User: How can a small protein grip a site that combines a β-strand's backbone hydrogen-bonding groups, greasy side chains and scattered charges? The target is the preprotein translocase subunit SecB from Myroides, and the binder is a 91-residue minibinder.

Target sequence: MSKKKEQVKDFDLGYKVSRINTTKFSYNDLEEDFIKNLFENEENLKLILDVNIGISLEKSEIFFEINTSLSNKNTNENLILHTGKTTFSLQNLSSTFSKENEKFDLPDGLIVQLYALSYSHARALLSIELNRTAYKDIFYLPVIDPTTILNK

Starting binder: HIKISLDIIDITGGYVIINESIEMDFKEFKKLLNDDDNDEFKELFDELYEQLEEELEELEEKFKEEGIDDELIAFIKKILKIVFKQMFSGR

Predicted starting complex, target first:
Amino acid sequence: MSKKKEQVKDFDLGYKVSRINTTKFSYNDLEEDFIKNLFENEENLKLILDVNIGISLEKSEIFFEINTSLSNKNTNENLILHTGKTTFSLQNLSSTFSKENEKFDLPDGLIVQLYALSYSHARALLSIELNRTAYKDIFYLPVIDPTTILNK
Amino acid sequence: HIKISLDIIDITGGYVIINESIEMDFKEFKKLLNDDDNDEFKELFDELYEQLEEELEELEEKFKEEGIDDELIAFIKKILKIVFKQMFSGR
Repeated sequence: MSKKKEQVKDFDLGYKVSRINTTKFSYNDLEEDFIKNLFENEENLKLILDVNIGISLEKSEIFFEINTSLSNKNTNENLILHTGKTTFSLQNLSSTFSKENEKFDLPDGLIVQLYALSYSHARALLSIELNRTAYKDIFYLPVIDPTTILNK
Repeated sequence: HIKISLDIIDITGGYVIINESIEMDFKEFKKLLNDDDNDEFKELFDELYEQLEEELEELEEKFKEEGIDDELIAFIKKILKIVFKQMFSGR
């Protein structure tokens, strides 16, 4: 009885984070007052949010690369480029994600959680990279609410 | 004008890697995540979701040509739909 409770606790994770890192970062080294003025009016800014999603059934892994491109909308000059990557090892998902059983599915809520974690990781990673630039404390990726999708 | 696109990046390196890209004005992106309902925005979301469905049909054909299993294709399409909704559901 007690060992089953401990095993259920381990089973409830369903995944393990195996790596979190910035794989790409660059920024346009502009004058600080110009950057501050540019960000005061958000209509000056264009955001491209790319996601690279990698799936390996052999390794039982999924990764999300959150690519952020922020540019000056008026000039099309890039301001910030960043990629934050999170890799998950999928564990304790019995017959729902297995090469042997040819099962290629995860619960919707888990997928939402993995993406939301990856986005939050990229948000933090980018903030750390920006600390040494004139963009410090000026730009953050917005917070997202993963519970909205779960209302299917 | 907001645009969505899907691309296959790599099938041969032990991962299937797919890109999902959405371009928009930053002010509009923050409105998506923070503001109340907007009928015009809901119509835009529905239009973009229809574009996603068309991109998914094209992506599925490419996967079948590459010999990717139908169940894996269905799983990839599910992930892409969920991620798309998450990008627009910041509340």

Expert: The starting design lays its second strand alongside target residues 47 to 55, with its first and third helices covering neighboring surfaces. All structures and binding effects here are predictions, not measurements, and may be mistaken. Each step makes substitutions in the binder and is compared with the running best.

User: The first step is Phe29→Met with Phe75→Arg. Phe29 touches target Leu47, Leu49 and Pro142, while Phe75 sits among target Ile55, Phe97, Phe104, Asp105 and Leu106. What happens?

Expert: Predicted binding is weaker. Met29 keeps only Leu49. Arg75 forms a salt bridge with Asp105 but leaves Ile55, Phe97 and Leu106 and approaches the target's positive Lys103. Lost hydrophobic contact at either position could be responsible.

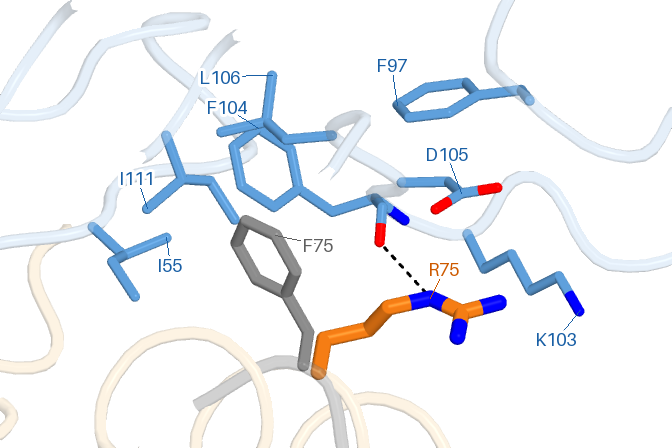
Phe75→Arg near target Ile55, Phe104 and Asp105, with the old side chain gray, the new one orange and target residues blue. Throughout, dashed lines are the polar contacts of just the one model drawn; a bond that most other predictions lack is treated as absent in the text.

User: What about Ile17→Ala with Gln86→Trp? Ile17, on the second strand, meets target Phe63, and Gln86, on the third helix, meets target Tyr115, Pro146 and Ile149.

Expert: This design scores below the running best. Trp86 additionally reaches target Ala116, Tyr119 and Ile144, while Ala17 hardly reaches Phe63. Uncovering that ring may cost more than tryptophan adds, or the bulk may itself fit poorly.

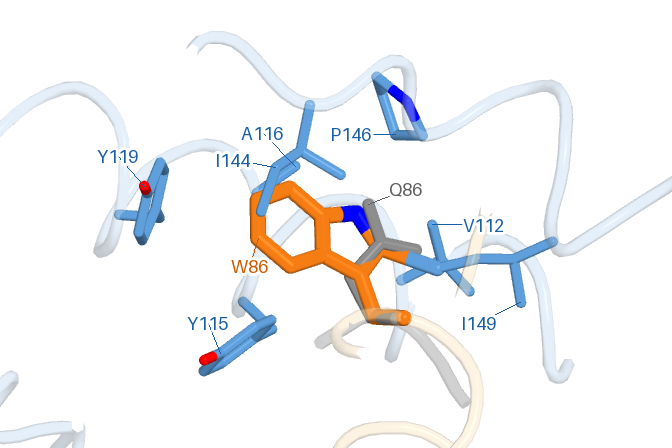
Gln86→Trp beside target Tyr115, Tyr119 and Pro146.

User: Next come Tyr15→Arg and Phe26→Lys. Tyr15, in a loop, covers target Gly54 to Ser56, Lys59 and Phe63 and hydrogen-bonds to Glu61. Phe26, in the first helix, contacts target Glu42, Leu45, Leu47 and Phe139.

Expert: The pair is expected to hurt. Arg15 retains only Ser56, and Lys26 loses Leu47, Phe139 and a backbone hydrogen bond to Leu45. Flexible, charged chains probably replace rings poorly on these partly nonpolar surfaces.

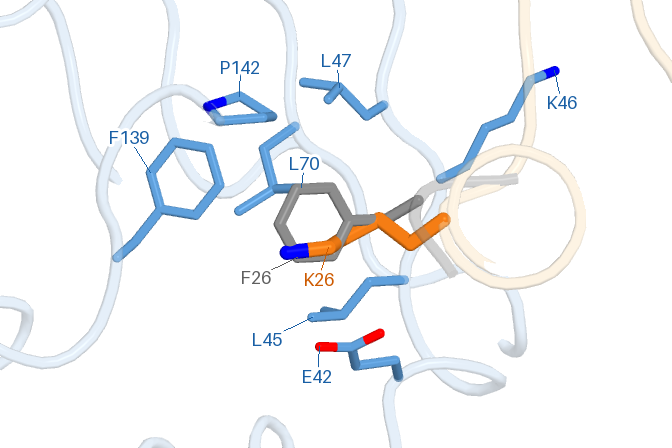
Phe26→Lys near target Leu45, Leu47 and Phe139.

User: And Ile17→Leu with Glu20→Met? Ile17 rests against target Phe63, and Glu20 pairs with target Val51 through the backbone.

Expert: Predicted binding is about the same, so neither is kept. Both interactions persist. Leucine presumably offers similar nonpolar bulk, and backbone pairing doesn't need glutamate's charge.

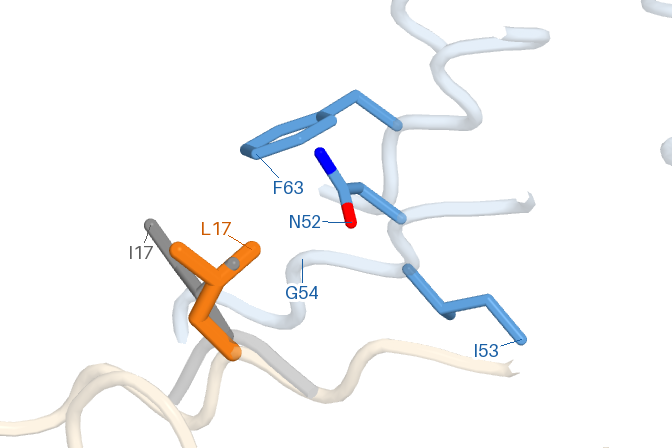
Ile17→Leu beside target Phe63.

User: What of Tyr15→Trp with Ser21→Lys? Tyr15 has its loop contacts and bond to target Glu61, while Ser21 only grazes target Ile48, Leu49 and Asp50.

Expert: This design is predicted to bind more tightly and becomes the running best. Trp15 gives up Lys59 and Glu61 but still covers Gly54 to Ser56 and Phe63. Lys21 lies against Ile48 and Asp50. The broader ring could help, as could a long, positive side chain near an acid.

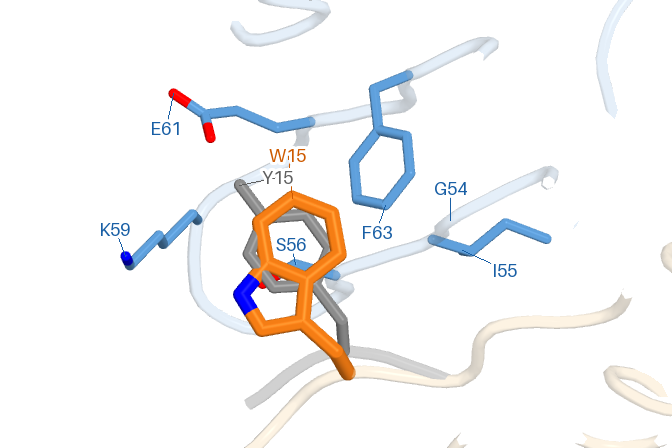
Tyr15→Trp near target Ile55, Ser56, Glu61 and Phe63.

User: Now Phe75→Tyr and Met87→Gln, both in the third helix. Phe75 touches target Ile55 and Phe104 to Leu106, and Met87 brushes target Val51 and Tyr115.

Expert: Predicted binding is weaker. Tyr75 holds only Leu106, while Gln87 remains marginal. The added hydroxyl may be awkward in this greasy pocket, consistent with the arginine result, though neither substitution is tested alone.

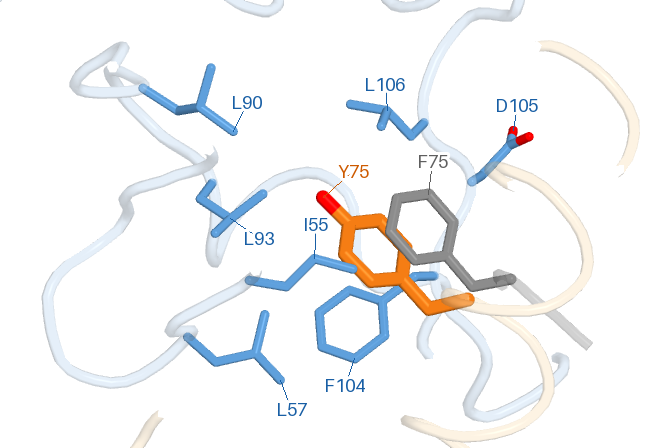
Phe75→Tyr near target Ile55, Phe104 and Leu106.

User: How about Glu23→Gln with Leu72→Phe? Glu23, on the strand, touches target Ile48, and Leu72, in the third helix, skims target Leu57 and Phe104.

Expert: The design scores level with the running best, which stays. Gln23 adds target Lys46, and Phe72 reaches Ile55, Leu57 and Phe104. These extra contacts bring no evident benefit.

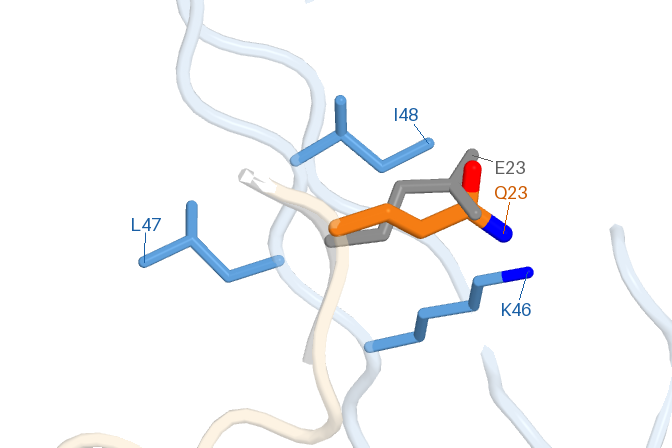
Glu23→Gln beside target Lys46 and Ile48.

User: And Glu20→Ile with Met24→Ala? Their backbones pair with target Val51 and Leu47, respectively.

Expert: Predicted binding is essentially unchanged, and neither is retained. Both pairings survive, and Ile20 adds side-chain contact with Val51. The backbone may do most of the work here, or a gain and a loss may cancel.

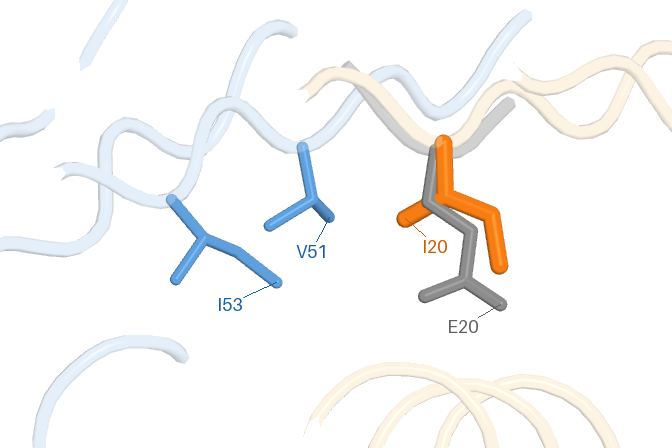
Glu20→Ile near target Val51 and Ile53.

User: Next are Ile18→Ser and Glu20→Trp, where the backbone bonds to target Ile53 and Val51.

Expert: This design is predicted to bind much more weakly. Both pairings remain and Trp20 touches Val51, while binder Lys78 loses its salt bridge to target Asp105. The contacts don't fully explain the drop. Serine may support the strand less well than β-branched isoleucine, or tryptophan may crowd it.

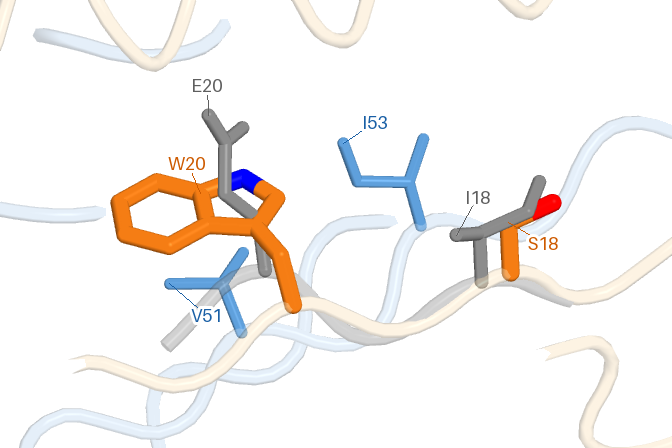
Glu20→Trp and Ile18→Ser beside target Val51 and Ile53.

User: What about Gly14→Asn with Glu71→Asn? Gly14's backbone bonds to target Ser56, and Glu71 lightly touches target Glu102 to Phe104.

Expert: There is no clear change in predicted binding, so the running best stands. Asn14 preserves the bond and Asn71 rests on Phe104. Both positions seem peripheral enough to accept a small polar residue.

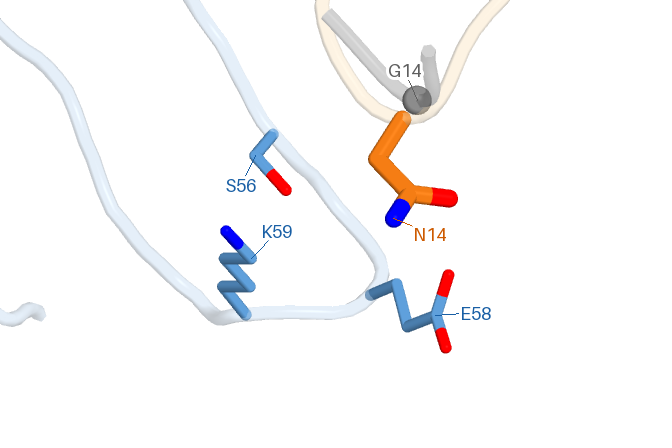
Gly14→Asn near target Ser56 and Lys59.

User: Then Ile18→Asn and Leu72→Ile. Ile18 pairs with target Ile53, and Leu72 is just within reach of target Leu57 and Phe104.

Expert: The design is predicted to bind far worse, and the binder shifts position. Ile72 touches Phe104, but Asn18 has no stable target contact, and binder Trp15 leaves target Gly54 and Ile55. Both polar replacements of Ile18 accompany large losses, suggesting that it steadies the paired strand, though each has a companion substitution.

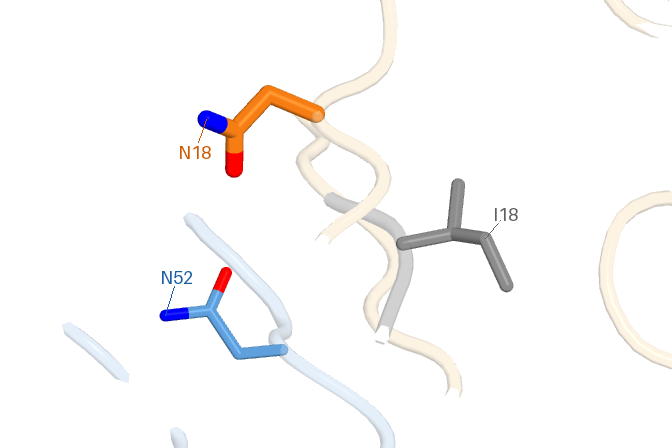
Ile18→Asn near target Asn52, with the old binder laid onto the new pose.

User: What do Ile17→Met and Lys21→Leu do? Ile17 contacts target Phe63, and Lys21 contacts target Ile48 and Asp50.

Expert: They are expected to hurt. Both new residues keep those partners, although binder Gly14 loses its bond to target Ser56. Removing the positive charge near Asp50 is a plausible cause, as is methionine's flexibility.

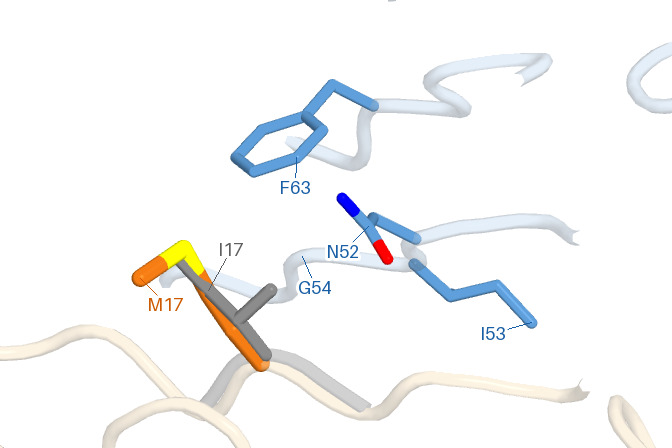
Ile17→Met beside target Phe63.

User: And Ile9→Ser with Asn19→Ile? Ile9, on the first strand, grazes target Asn52, while Asn19 hydrogen-bonds to target Asp50 and Asn52.

Expert: This design scores below the running best. Ser9 makes no lasting target contact, and Ile19 only skirts Asp50 to Asn52. Isoleucine's side chain cannot hydrogen-bond, which may explain the loss, but serine could also loosen the binder's own fold.

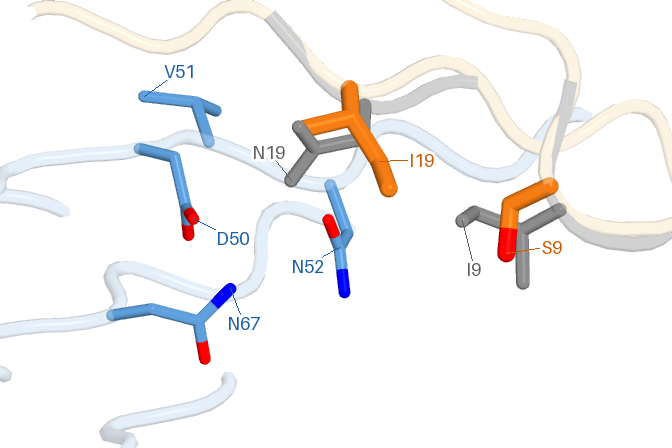
Asn19→Ile and Ile9→Ser near target Asp50 and Asn52.

User: Now Asn19→Ser with Gln86→Glu. Asn19 bonds to target Asp50 and Asn52, and Gln86 leans on target Tyr115.

Expert: Predicted binding is stronger, making this the running best. Ser19 keeps a hydrogen bond to Asp50, and Glu86 touches target Val112, Tyr115 and Ile149. A compact hydrogen-bond donor may suit Asp50, or the helix may sit more snugly. Glu86 forms no salt bridge with the target, so its charge offers no obvious explanation.

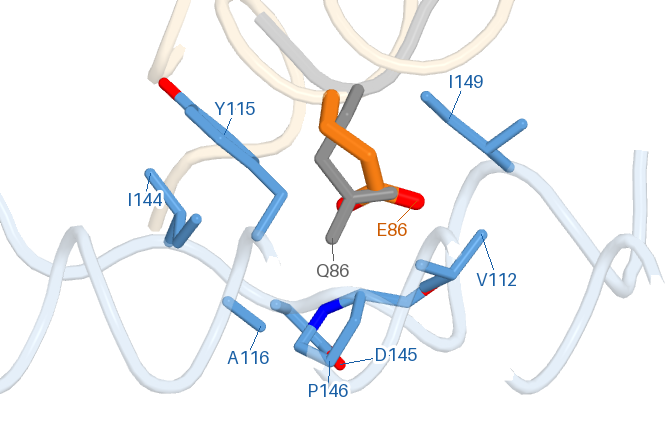
Gln86→Glu beside target Val112, Tyr115 and Ile149.

User: What about Ile22→Leu and Met24→Val, whose backbones pair with target Leu49 and Leu47?

Expert: The design is predicted to bind better, and both substitutions carry forward. The pairings hold, Val24 adds side-chain contact with Leu47, and binder Phe26 reaches target Pro142. Valine's preference for strands may contribute, though its effect can't be separated from that of Leu22.

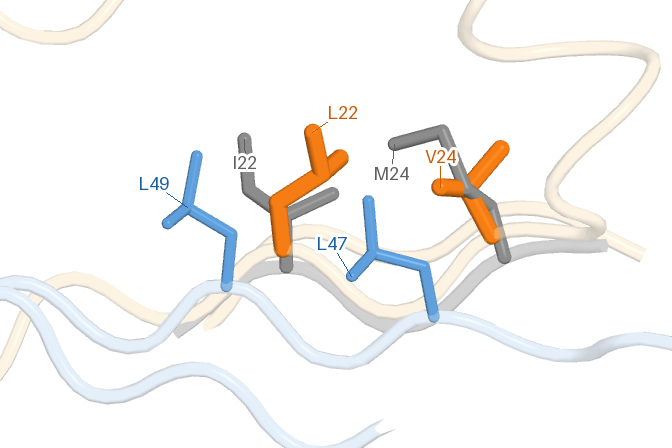
Ile22→Leu and Met24→Val beside target Leu47 and Leu49.

User: Next, Phe26→Leu with Glu71→Ser. Phe26 touches target Glu42, Leu45, Leu47, Phe139 and Pro142, and Glu71 touches target Lys103 and Phe104.

Expert: Predicted binding holds roughly steady, and neither is adopted. Leu26 keeps every partner except Pro142, and Ser71 meets target Phe97 instead. Taken with the lysine result, this suggests that position 26 needs nonpolar bulk more than a ring.

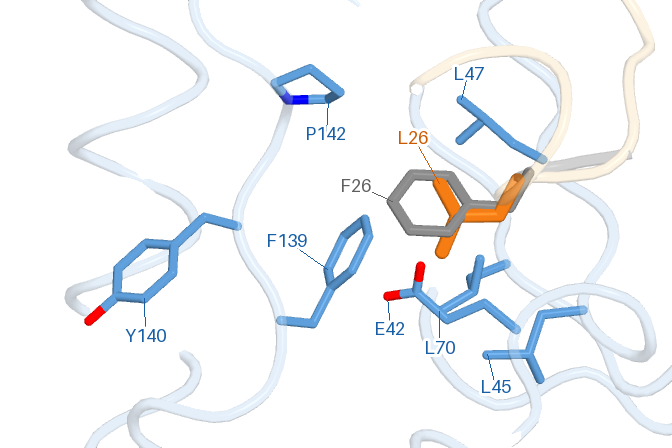
Phe26→Leu near target Leu45, Leu47 and Phe139.

User: How do Ile9→His and Ile82→Lys fare? Ile9 touches target Asn52, and Ile82, in the third helix, sits against target Asp108, Ile111 and Val112.

Expert: Predicted binding is far weaker. His9 scarcely reaches Asn52, and Lys82 keeps only Val112, forming no salt bridge with Asp108. Placing a charge against a nonpolar helix face is probably costly, though losing Ile9 may contribute.

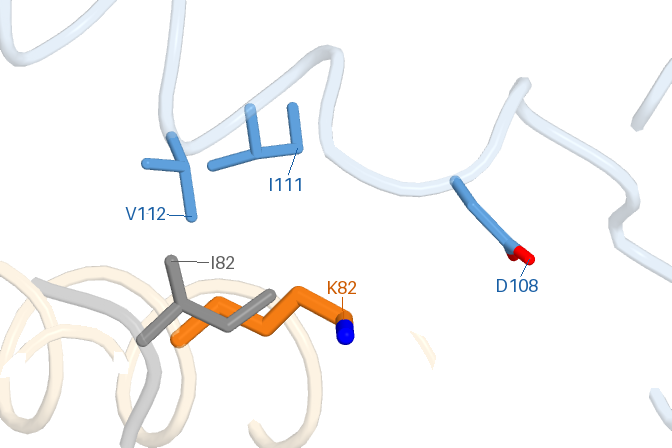
Ile82→Lys beside target Asp108, Ile111 and Val112.

User: And Leu72→Glu with Ser89→Gly? Leu72 contacts target Phe104, and Ser89, in the binder's tail, shares a backbone hydrogen bond with target Asp145.

Expert: This design is predicted to bind worse and is dropped. Glu72 moves to target Leu57, and Gly89 loses the bond, only brushing Thr148. Nearby, binder Phe75 loses target Phe97 and Asp105, and binder Lys78 loses its bridge to Asp105. The new acid may disturb this patch, while glycine may loosen the tail.

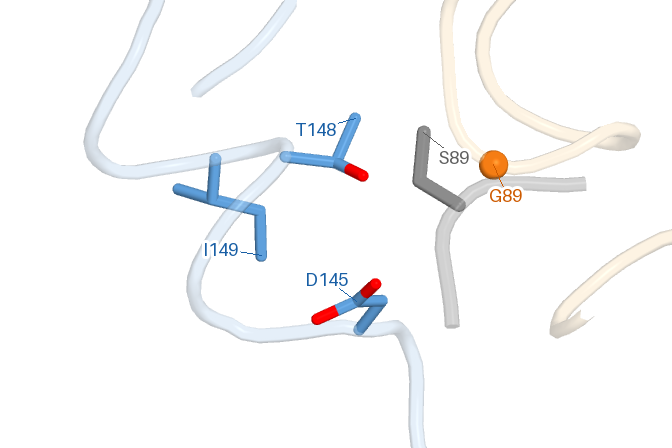
Ser89→Gly near target Asp145 and Thr148.

User: Which design comes out best overall?

Expert: The one combining Tyr15→Trp, Ser21→Lys, Asn19→Ser, Gln86→Glu, Ile22→Leu and Met24→Val. It is predicted to bind far more tightly than the start, with a confidently modelled interface.

Final binder: HIKISLDIIDITGGWVIISEKLEVDFKEFKKLLNDDDNDEFKELFDELYEQLEEELEELEEKFKEEGIDDELIAFIKKILKIVFKEMFSGR

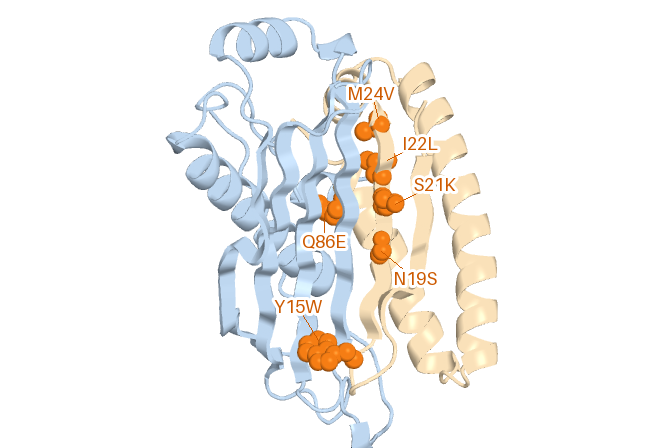
The final complex, with the target pale blue, the binder pale orange and side chains that differ from the start as orange spheres.

User: So what does this target want from a binder?

Expert: The predictions favor an intact strand paired with target Leu47 to Ile55, flanked by hydrophobic anchors. Since the substitutions come in pairs, each individual preference is an inference.

Along the binder's strand and adjoining loop, they favor a broad ring at 15 and isoleucine or leucine at 17, both over target Phe63, with isoleucine at 18, leucine at 22 and valine at 24. Target Asp50 appears suited to a small hydrogen-bond donor at 19 and lysine at 21.

On the binder's helices, they favor phenylalanine or leucine at 26 against target Leu47 and Phe139, phenylalanine at 75 near target Ile55 and Leu106, and isoleucine at 82 against target Ile111 and Val112. Phe29, Glu86 and the salt bridges from Lys78 to target Asp105 and Asp108 also belong to the best design. Positions 14, 20, 23 and 71 look more tolerant.

The predictions argue against polar residues at 9, 18 or 75 and against charges in place of the nonpolar side chains at 15, 26, 72 and 82, even where an opposite charge lies nearby. Extra bulk and extra contacts alone do not reliably improve predicted binding.